Biochemist: Which surface of the pyocin activator protein PrtN, from Alteromonadales, does this nanobody cover?

The target: MEKSQLDELTNDIERELYSYIGPLLFGKHLYAALGFSSHDAFRQALSRKTIPVEIFTLPNRRGRFALSREVARWLASERLKPKRIKEEIQT

The starting nanobody: EVQLVESGGGLVQPGRSLTLSCAASGYLAILDAMGWYRQAPGKQRELVAAIDEIGSYYADSVKGRFTISRDNAKNSIYLQMNSLRPEDTALYYCAAKSLFSKGLNYWGQGTQVTVSS

Predicted structure:
Amino acid sequence: MEKSQLDELTNDIERELYSYIGPLLFGKHLYAALGFSSHDAFRQALSRKTIPVEIFTLPNRRGRFALSREVARWLASERLKPKRIKEEIQT
Amino acid sequence: EVQLVESGGGLVQPGRSLTLSCAASGYLAILDAMGWYRQAPGKQRELVAAIDEIGSYYADSVKGRFTISRDNAKNSIYLQMNSLRPEDTALYYCAAKSLFSKGLNYWGQGTQVTVSS
Repeated sequence: MEKSQLDELTNDIERELYSYIGPLLFGKHLYAALGFSSHDAFRQALSRKTIPVEIFTLPNRRGRFALSREVARWLASERLKPKRIKEEIQT
Repeated sequence: EVQLVESGGGLVQPGRSLTLSCAASGYLAILDAMGWYRQAPGKQRELVAAIDEIGSYYADSVKGRFTISRDNAKNSIYLQMNSLRPEDTALYYCAAKSLFSKGLNYWGQGTQVTVSS
């Protein structure tokens, strides 16, 4: 089990997101952090319910939001998945 | 956006050592793996070594002589090159892969390593 490694990486990524963006992700920062190339791609994924973190709205605020911690945790888990690195690195 | 800057290249004699450094900056949360490629004149660019959160990989031609390492606090990777040979002469590139692509997304400008008498 890699729970302590996952926690440490999550903390590091969250710290980066806080310094770059803040505790809430929205707009272009949200869909870029989730790997979408455009707002339209994000909307399609939202409609298909394929987004891996909770997306929510806030009163008196426009648009969609996610907590930076939750996105950080998801990114950390993706980075820790087993893989053969030579297959992932090519020109 | 991610930026990669290599350093540490130079001219050395056969049998000597060099250490290359690559500093990453920008939005690094989306990076999955980093590595070193090299290209000699008239040859195709080839993977030398790579590292991610799980482990590392080396081309057969450099196993036992080169070591890749990572310093997460400095957002840097290193390539320790021992027992250098003339055939290691090349332009060495740092590269990084995003989680969201099938290949490497980011490249440095390269640092020259020349191994000659």

Structural biologist: It covers a largely helical surface, where the target's hydrophobic L17, W74, L80 and I85 lie among charged residues such as E16, R79 and E88. All structures and binding effects here are computed predictions, not laboratory measurements. Numbering is sequential along each chain, with no antibody scheme.

Biochemist: Each change goes into the running best nanobody. What about G to H at position 103?

Structural biologist: This CDR3 glycine has no steady target contact. Histidine is expected to hurt, so glycine stays. The complex cannot be placed reliably, perhaps because the loop needs glycine's flexibility or small size.

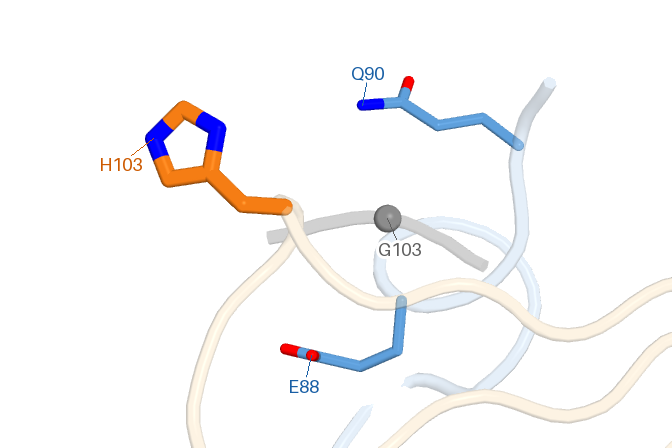
G (gray) to H (orange) at position 103, overlaid on the earlier pose, with target E88 and Q90 in blue. Each close-up shows one of several predicted models, with close polar atoms joined by dashes; the discussion ignores those that don't recur across predictions.

Biochemist: And A to K at position 29, in CDR1?

Structural biologist: The alanine's backbone hydrogen-bonds to target E16. Lysine gives a poorer predicted binder. No dependable pose emerges; the site may not accommodate a charge.

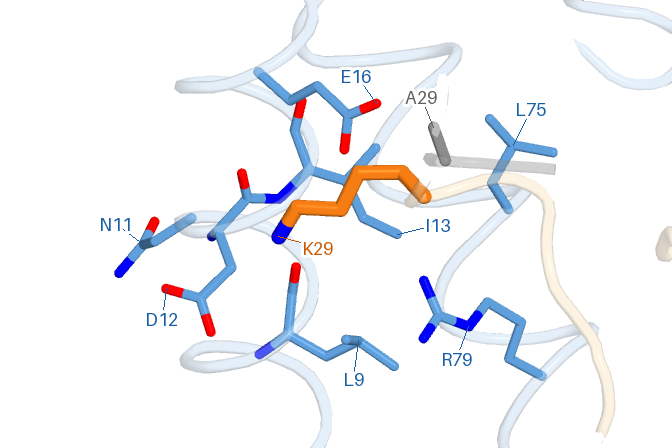
A to K at position 29, overlaid near target E16, L75 and R79.

Biochemist: What about A to E at position 29?

Structural biologist: Replacing the same alanine beside target E16 is again predicted to be deleterious, and the pose is uncertain. Neither charge seems welcome, so alanine stays.

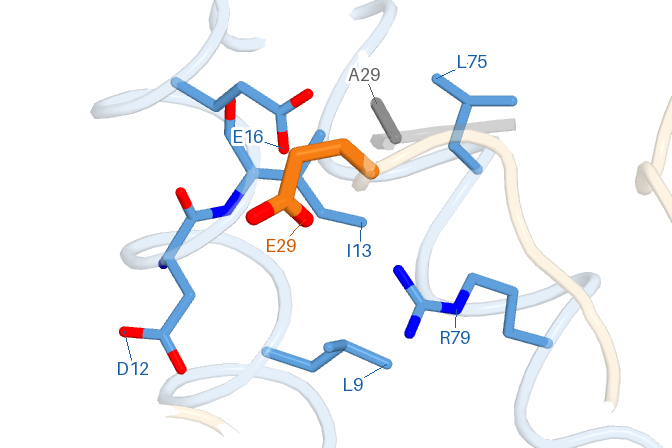
A to E at position 29, overlaid near target E16, L75 and R79.

Biochemist: How does Y to R at position 27 fare?

Structural biologist: This CDR1 tyrosine rests against target L17, Y20 and A33. The variant is predicted to bind worse. Its placement is unresolved, but arginine plausibly suits that hydrophobic patch poorly.

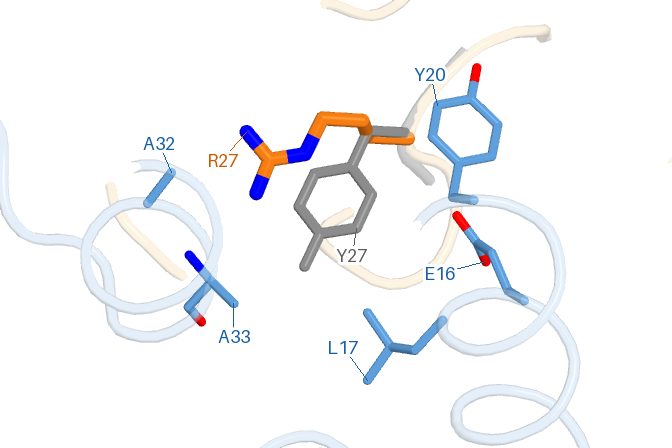
Y to R at position 27, overlaid near target L17, Y20 and A33.

Biochemist: And A to Y at position 50?

Structural biologist: This CDR2 alanine touches target I89. Tyrosine is expected to reduce affinity. No clear binding mode appears, possibly because the ring lacks room. The start remains the running best.

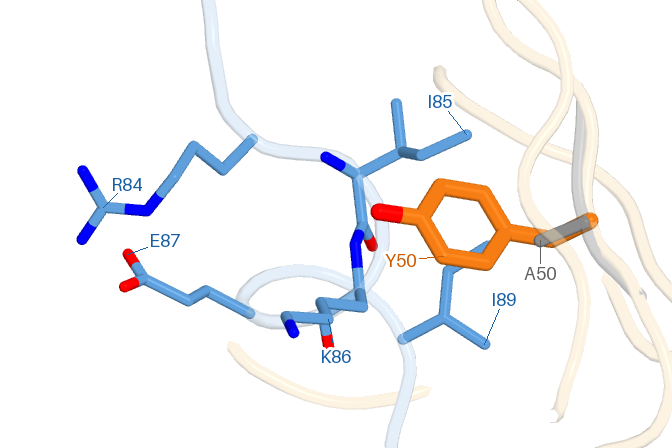
A to Y at position 50, overlaid near target I85 and I89.

Biochemist: What does S to R at position 98 do?

Structural biologist: This CDR3 serine has no consistent target partner. Arginine is predicted to be beneficial and joins the running best. It only grazes target A32, so the benefit may be indirect: binder A33, I54 and F100 gain contacts with target I85, K81 and E78, respectively, though some packing elsewhere disappears.

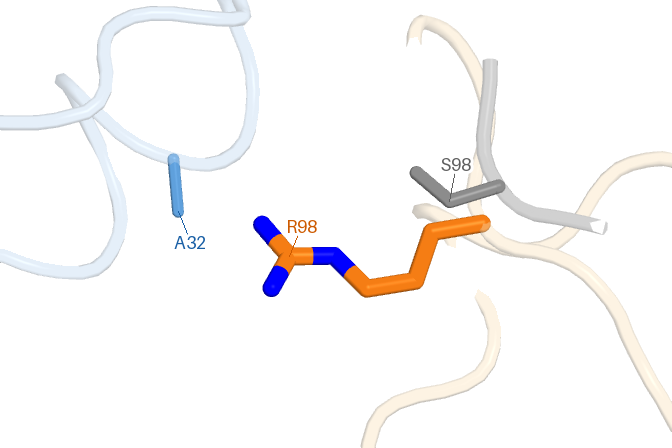
S to R at position 98, with target A32.

Biochemist: What about Y to G at position 57?

Structural biologist: This CDR2 tyrosine lies against target K86. Glycine makes a far poorer predicted binder and is dropped. The pose is unreliable, probably reflecting the loss of a ring that supports the lysine's long side chain.

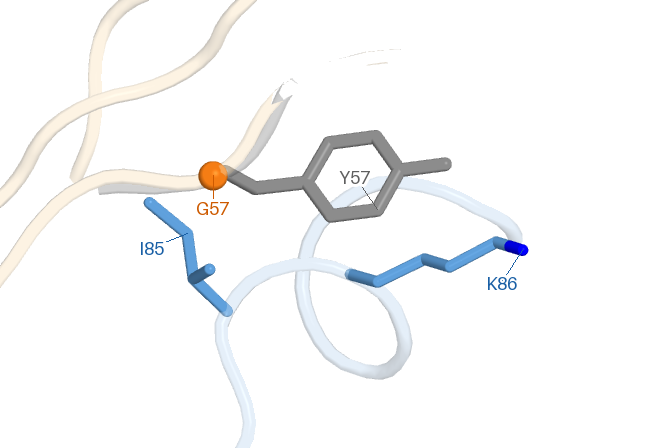
Y to G at position 57, overlaid near target I85 and K86.

Biochemist: And A to M at position 29?

Structural biologist: The alanine now touches target L17, and its backbone hydrogen-bonds to target R79. Methionine is predicted to be neutral, so alanine stays. Methionine reaches target E16, L17, Y20 and L75, but binder Y27 loses target L17, so gains and losses may cancel. Charge, more than size, seems to be this position's problem.

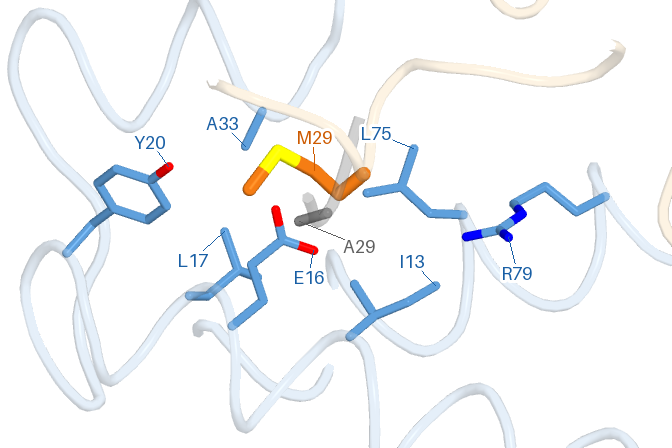
A to M at position 29, with target E16, L17, Y20 and L75.

Biochemist: How about G to S at position 26?

Structural biologist: This CDR1 glycine brushes target E16 and Y20. Serine is expected to hurt badly and is set aside. No convincing pose results. Such light contacts don't explain that, though the backbone may need a shape that favors glycine.

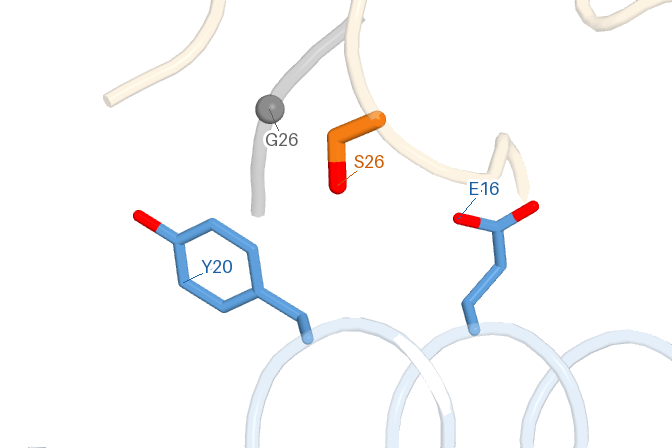
G to S at position 26, overlaid near target E16 and Y20.

Biochemist: What happens in the round with L to Y at position 99?

Structural biologist: This CDR3 leucine leans on target R79. With tyrosine, the nanobody is predicted to bind much worse, so leucine stays. The arrangement becomes uncertain; a rigid ring may fit poorly against the helix.

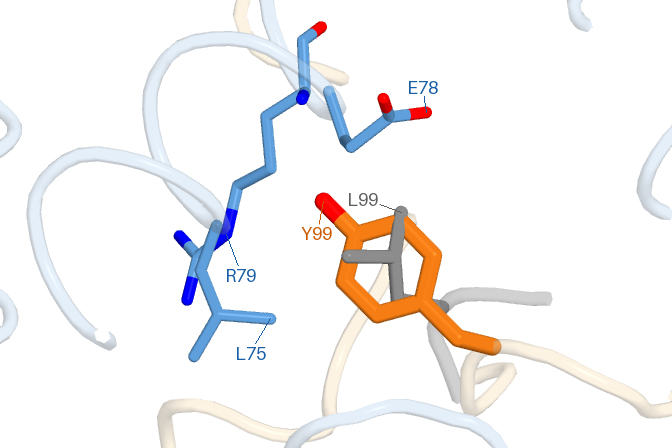
L to Y at position 99, overlaid near target L75, E78 and R79.

Biochemist: And I to V at position 54?

Structural biologist: This CDR2 isoleucine contacts target L80 and K81. Valine is expected to enhance affinity greatly, giving a new running best. It keeps the L80 contact, while binder F100 gains target L75. A smaller hydrophobic side chain may let the loops settle better, though the contacts hardly explain so large an effect.

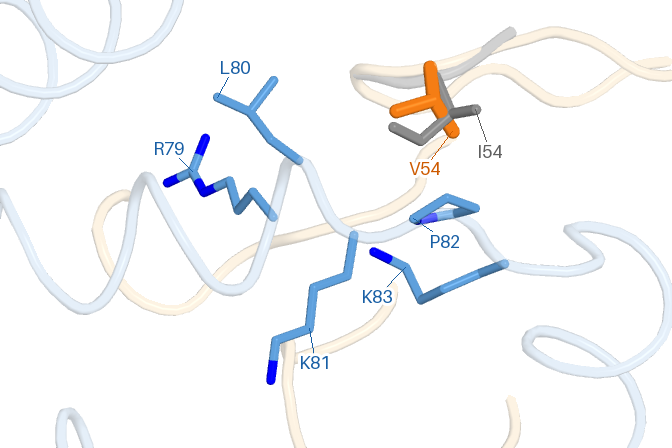
I to V at position 54, with target L80, K81 and P82.

Biochemist: What about Y to M at position 27?

Structural biologist: The tyrosine now meets target L17, Y20 and H29, and hydrogen-bonds to H29's backbone. The change is predicted to be strongly deleterious and isn't kept. Methionine touches target L17, Y20 and I21 but loses H29, suggesting that hydrophobicity alone cannot replace the ring and its hydroxyl.

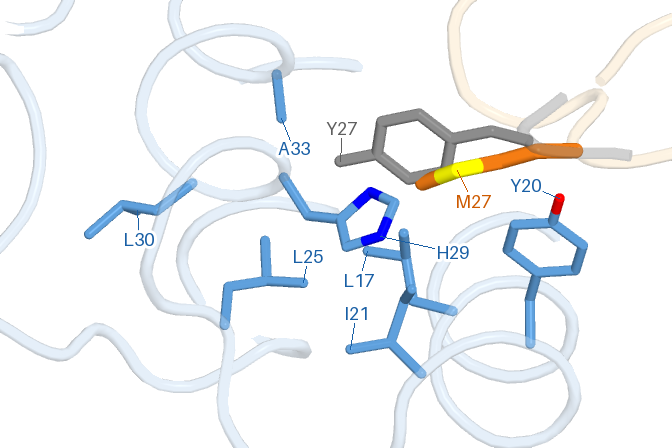
Y to M at position 27, with target L17, Y20, I21 and H29.

Biochemist: How does G to E at position 55 fare?

Structural biologist: This CDR2 glycine makes only glancing contact with target I85. The variant is a better predicted binder and becomes the running best. Glutamate lies along I85 and hydrogen-bonds to its backbone, which probably anchors the loop.

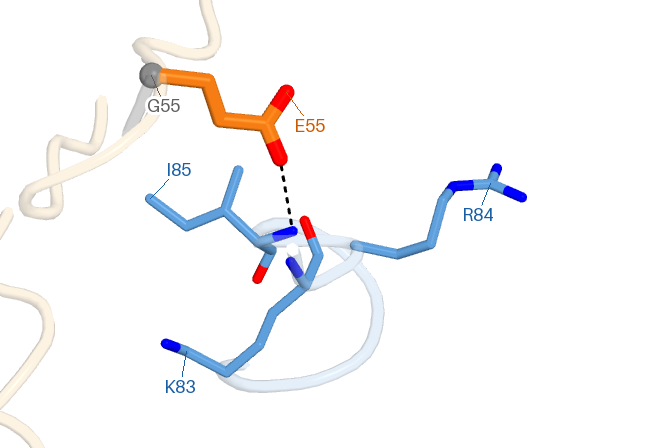
G to E at position 55, with target K83, R84 and I85.

Biochemist: And L to T at position 31?

Structural biologist: This CDR1 leucine scarcely reaches target R79. Threonine is expected to hurt, so leucine stays. Its own contact is similarly faint, but binder L99 loses target E78 and binder F100 loses target L75. Leucine may help position CDR3.

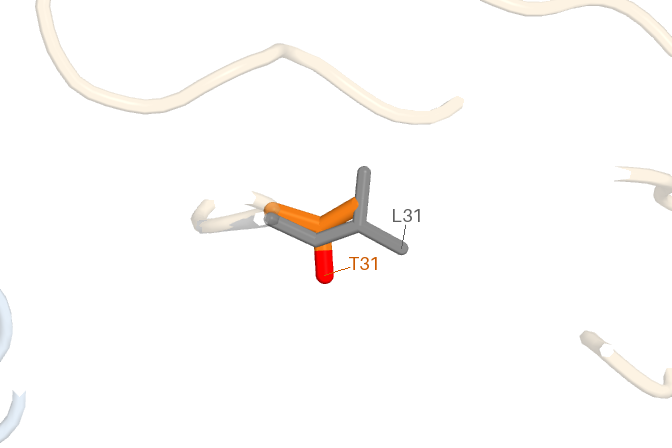
L to T at position 31, with no target residue close enough to draw.

Biochemist: What does V to E at position 54 do?

Structural biologist: The valine sits against target L80 and P82. Glutamate is expected to reduce affinity sharply, so valine stays. There is no trustworthy pose; burying a charge against those nonpolar residues is probably costly.

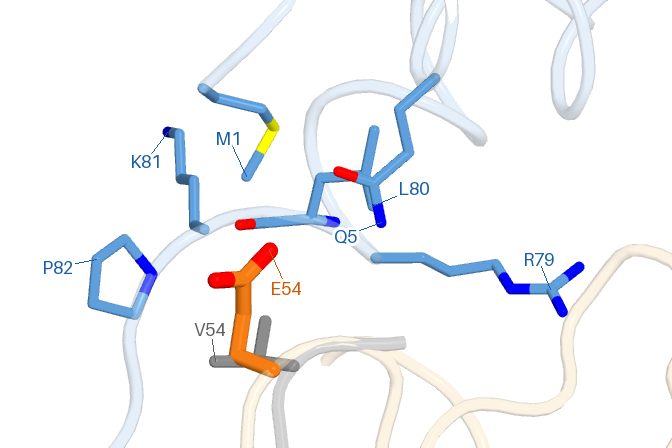
V to E at position 54, with target R79, L80 and P82.

Biochemist: How about L to E at position 31?

Structural biologist: The leucine still only skims target R79. This variant is predicted to bind far worse and is discarded. It cannot be placed with confidence despite the nearby positive charge, which again suggests a structural role for leucine.

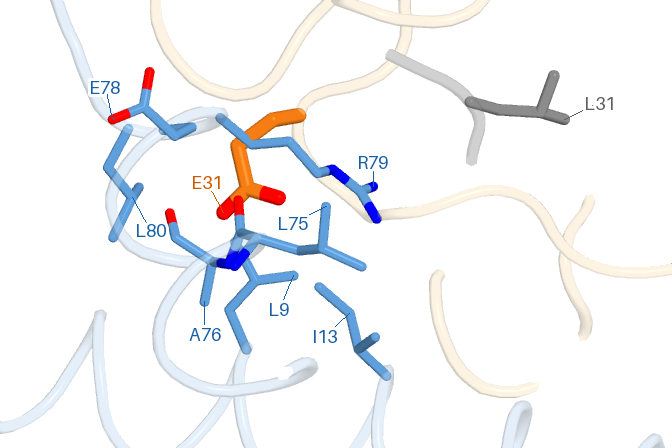
L to E at position 31, overlaid near target L75, E78 and R79.

Biochemist: And K to N at position 102?

Structural biologist: This CDR3 lysine rests on target E88. Asparagine is predicted to be deleterious, so lysine stays. The new residue has no lasting target contact, presumably because it lacks the reach and positive charge that suit E88.

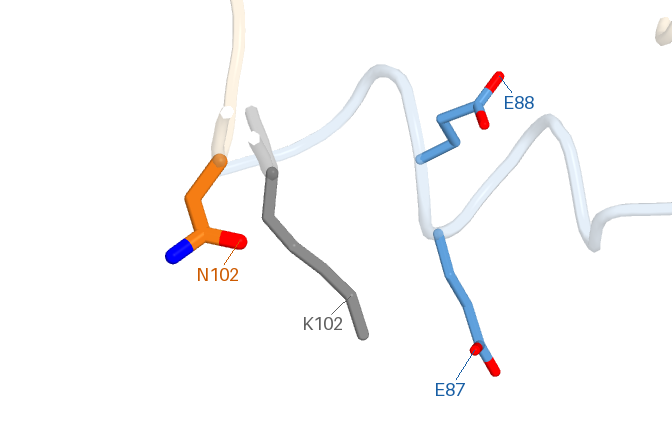
K to N at position 102, with target E87 and E88.

Biochemist: What about the round with Y to D at position 57?

Structural biologist: The tyrosine now both touches and hydrogen-bonds to target K86. Aspartate yields a much poorer predicted binder and isn't kept. Its pose is undetermined. As with glycine, the missing ring seems to matter, and a complementary charge doesn't compensate.

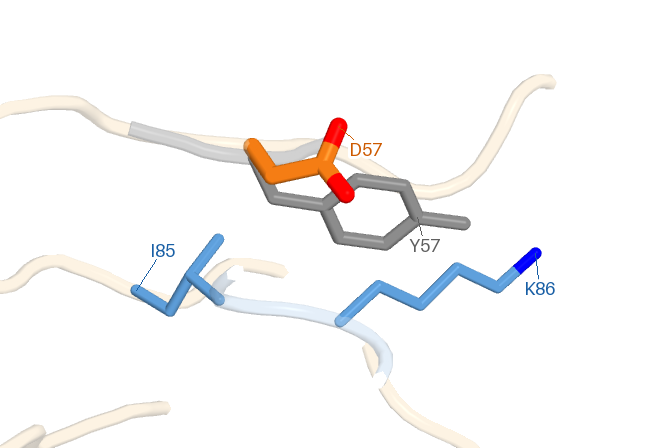
Y to D at position 57, overlaid near target I85 and K86.

Biochemist: Which design is best overall?

Structural biologist: It combines S to R at position 98, I to V at position 54 and G to E at position 55. It is a far better predicted binder than the start, with moderate confidence in the modelled interface.

Its sequence: EVQLVESGGGLVQPGRSLTLSCAASGYLAILDAMGWYRQAPGKQRELVAAIDEVESYYADSVKGRFTISRDNAKNSIYLQMNSLRPEDTALYYCAAKRLFSKGLNYWGQGTQVTVSS

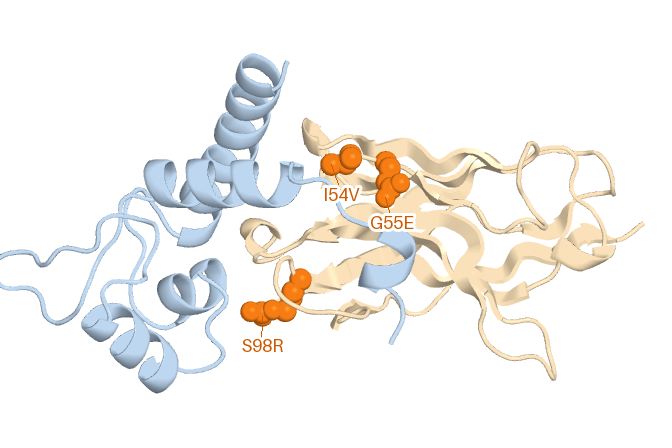
The whole final complex, with the target pale blue, the binder pale orange and side chains differing from the start as orange spheres.

Biochemist: So what does this target want from a binder?

Structural biologist: The predictions favor tyrosines at binder positions 27 and 57, combining packing with hydrogen bonds to target H29 and K86. They favor compact, hydrophobic valine at 54 against target L80 and P82, glutamate at 55 reaching target I85's backbone, leucine at 99 against target R79, and lysine at 102 beside target E88. Arginine at 98 and leucine at 31 seem to help indirectly. Binder F100's hydrophobic contacts and the salt bridges from binder D32, E53 and K97 also feature, though no round tests them.

The predictions disfavor charge at 29, glutamate at 31 or 54, bulky rings at 50 or 99, and losing the tyrosine at 27 or 57. They also favor keeping the glycines at 26 and 103, although only one alternative is tried at each.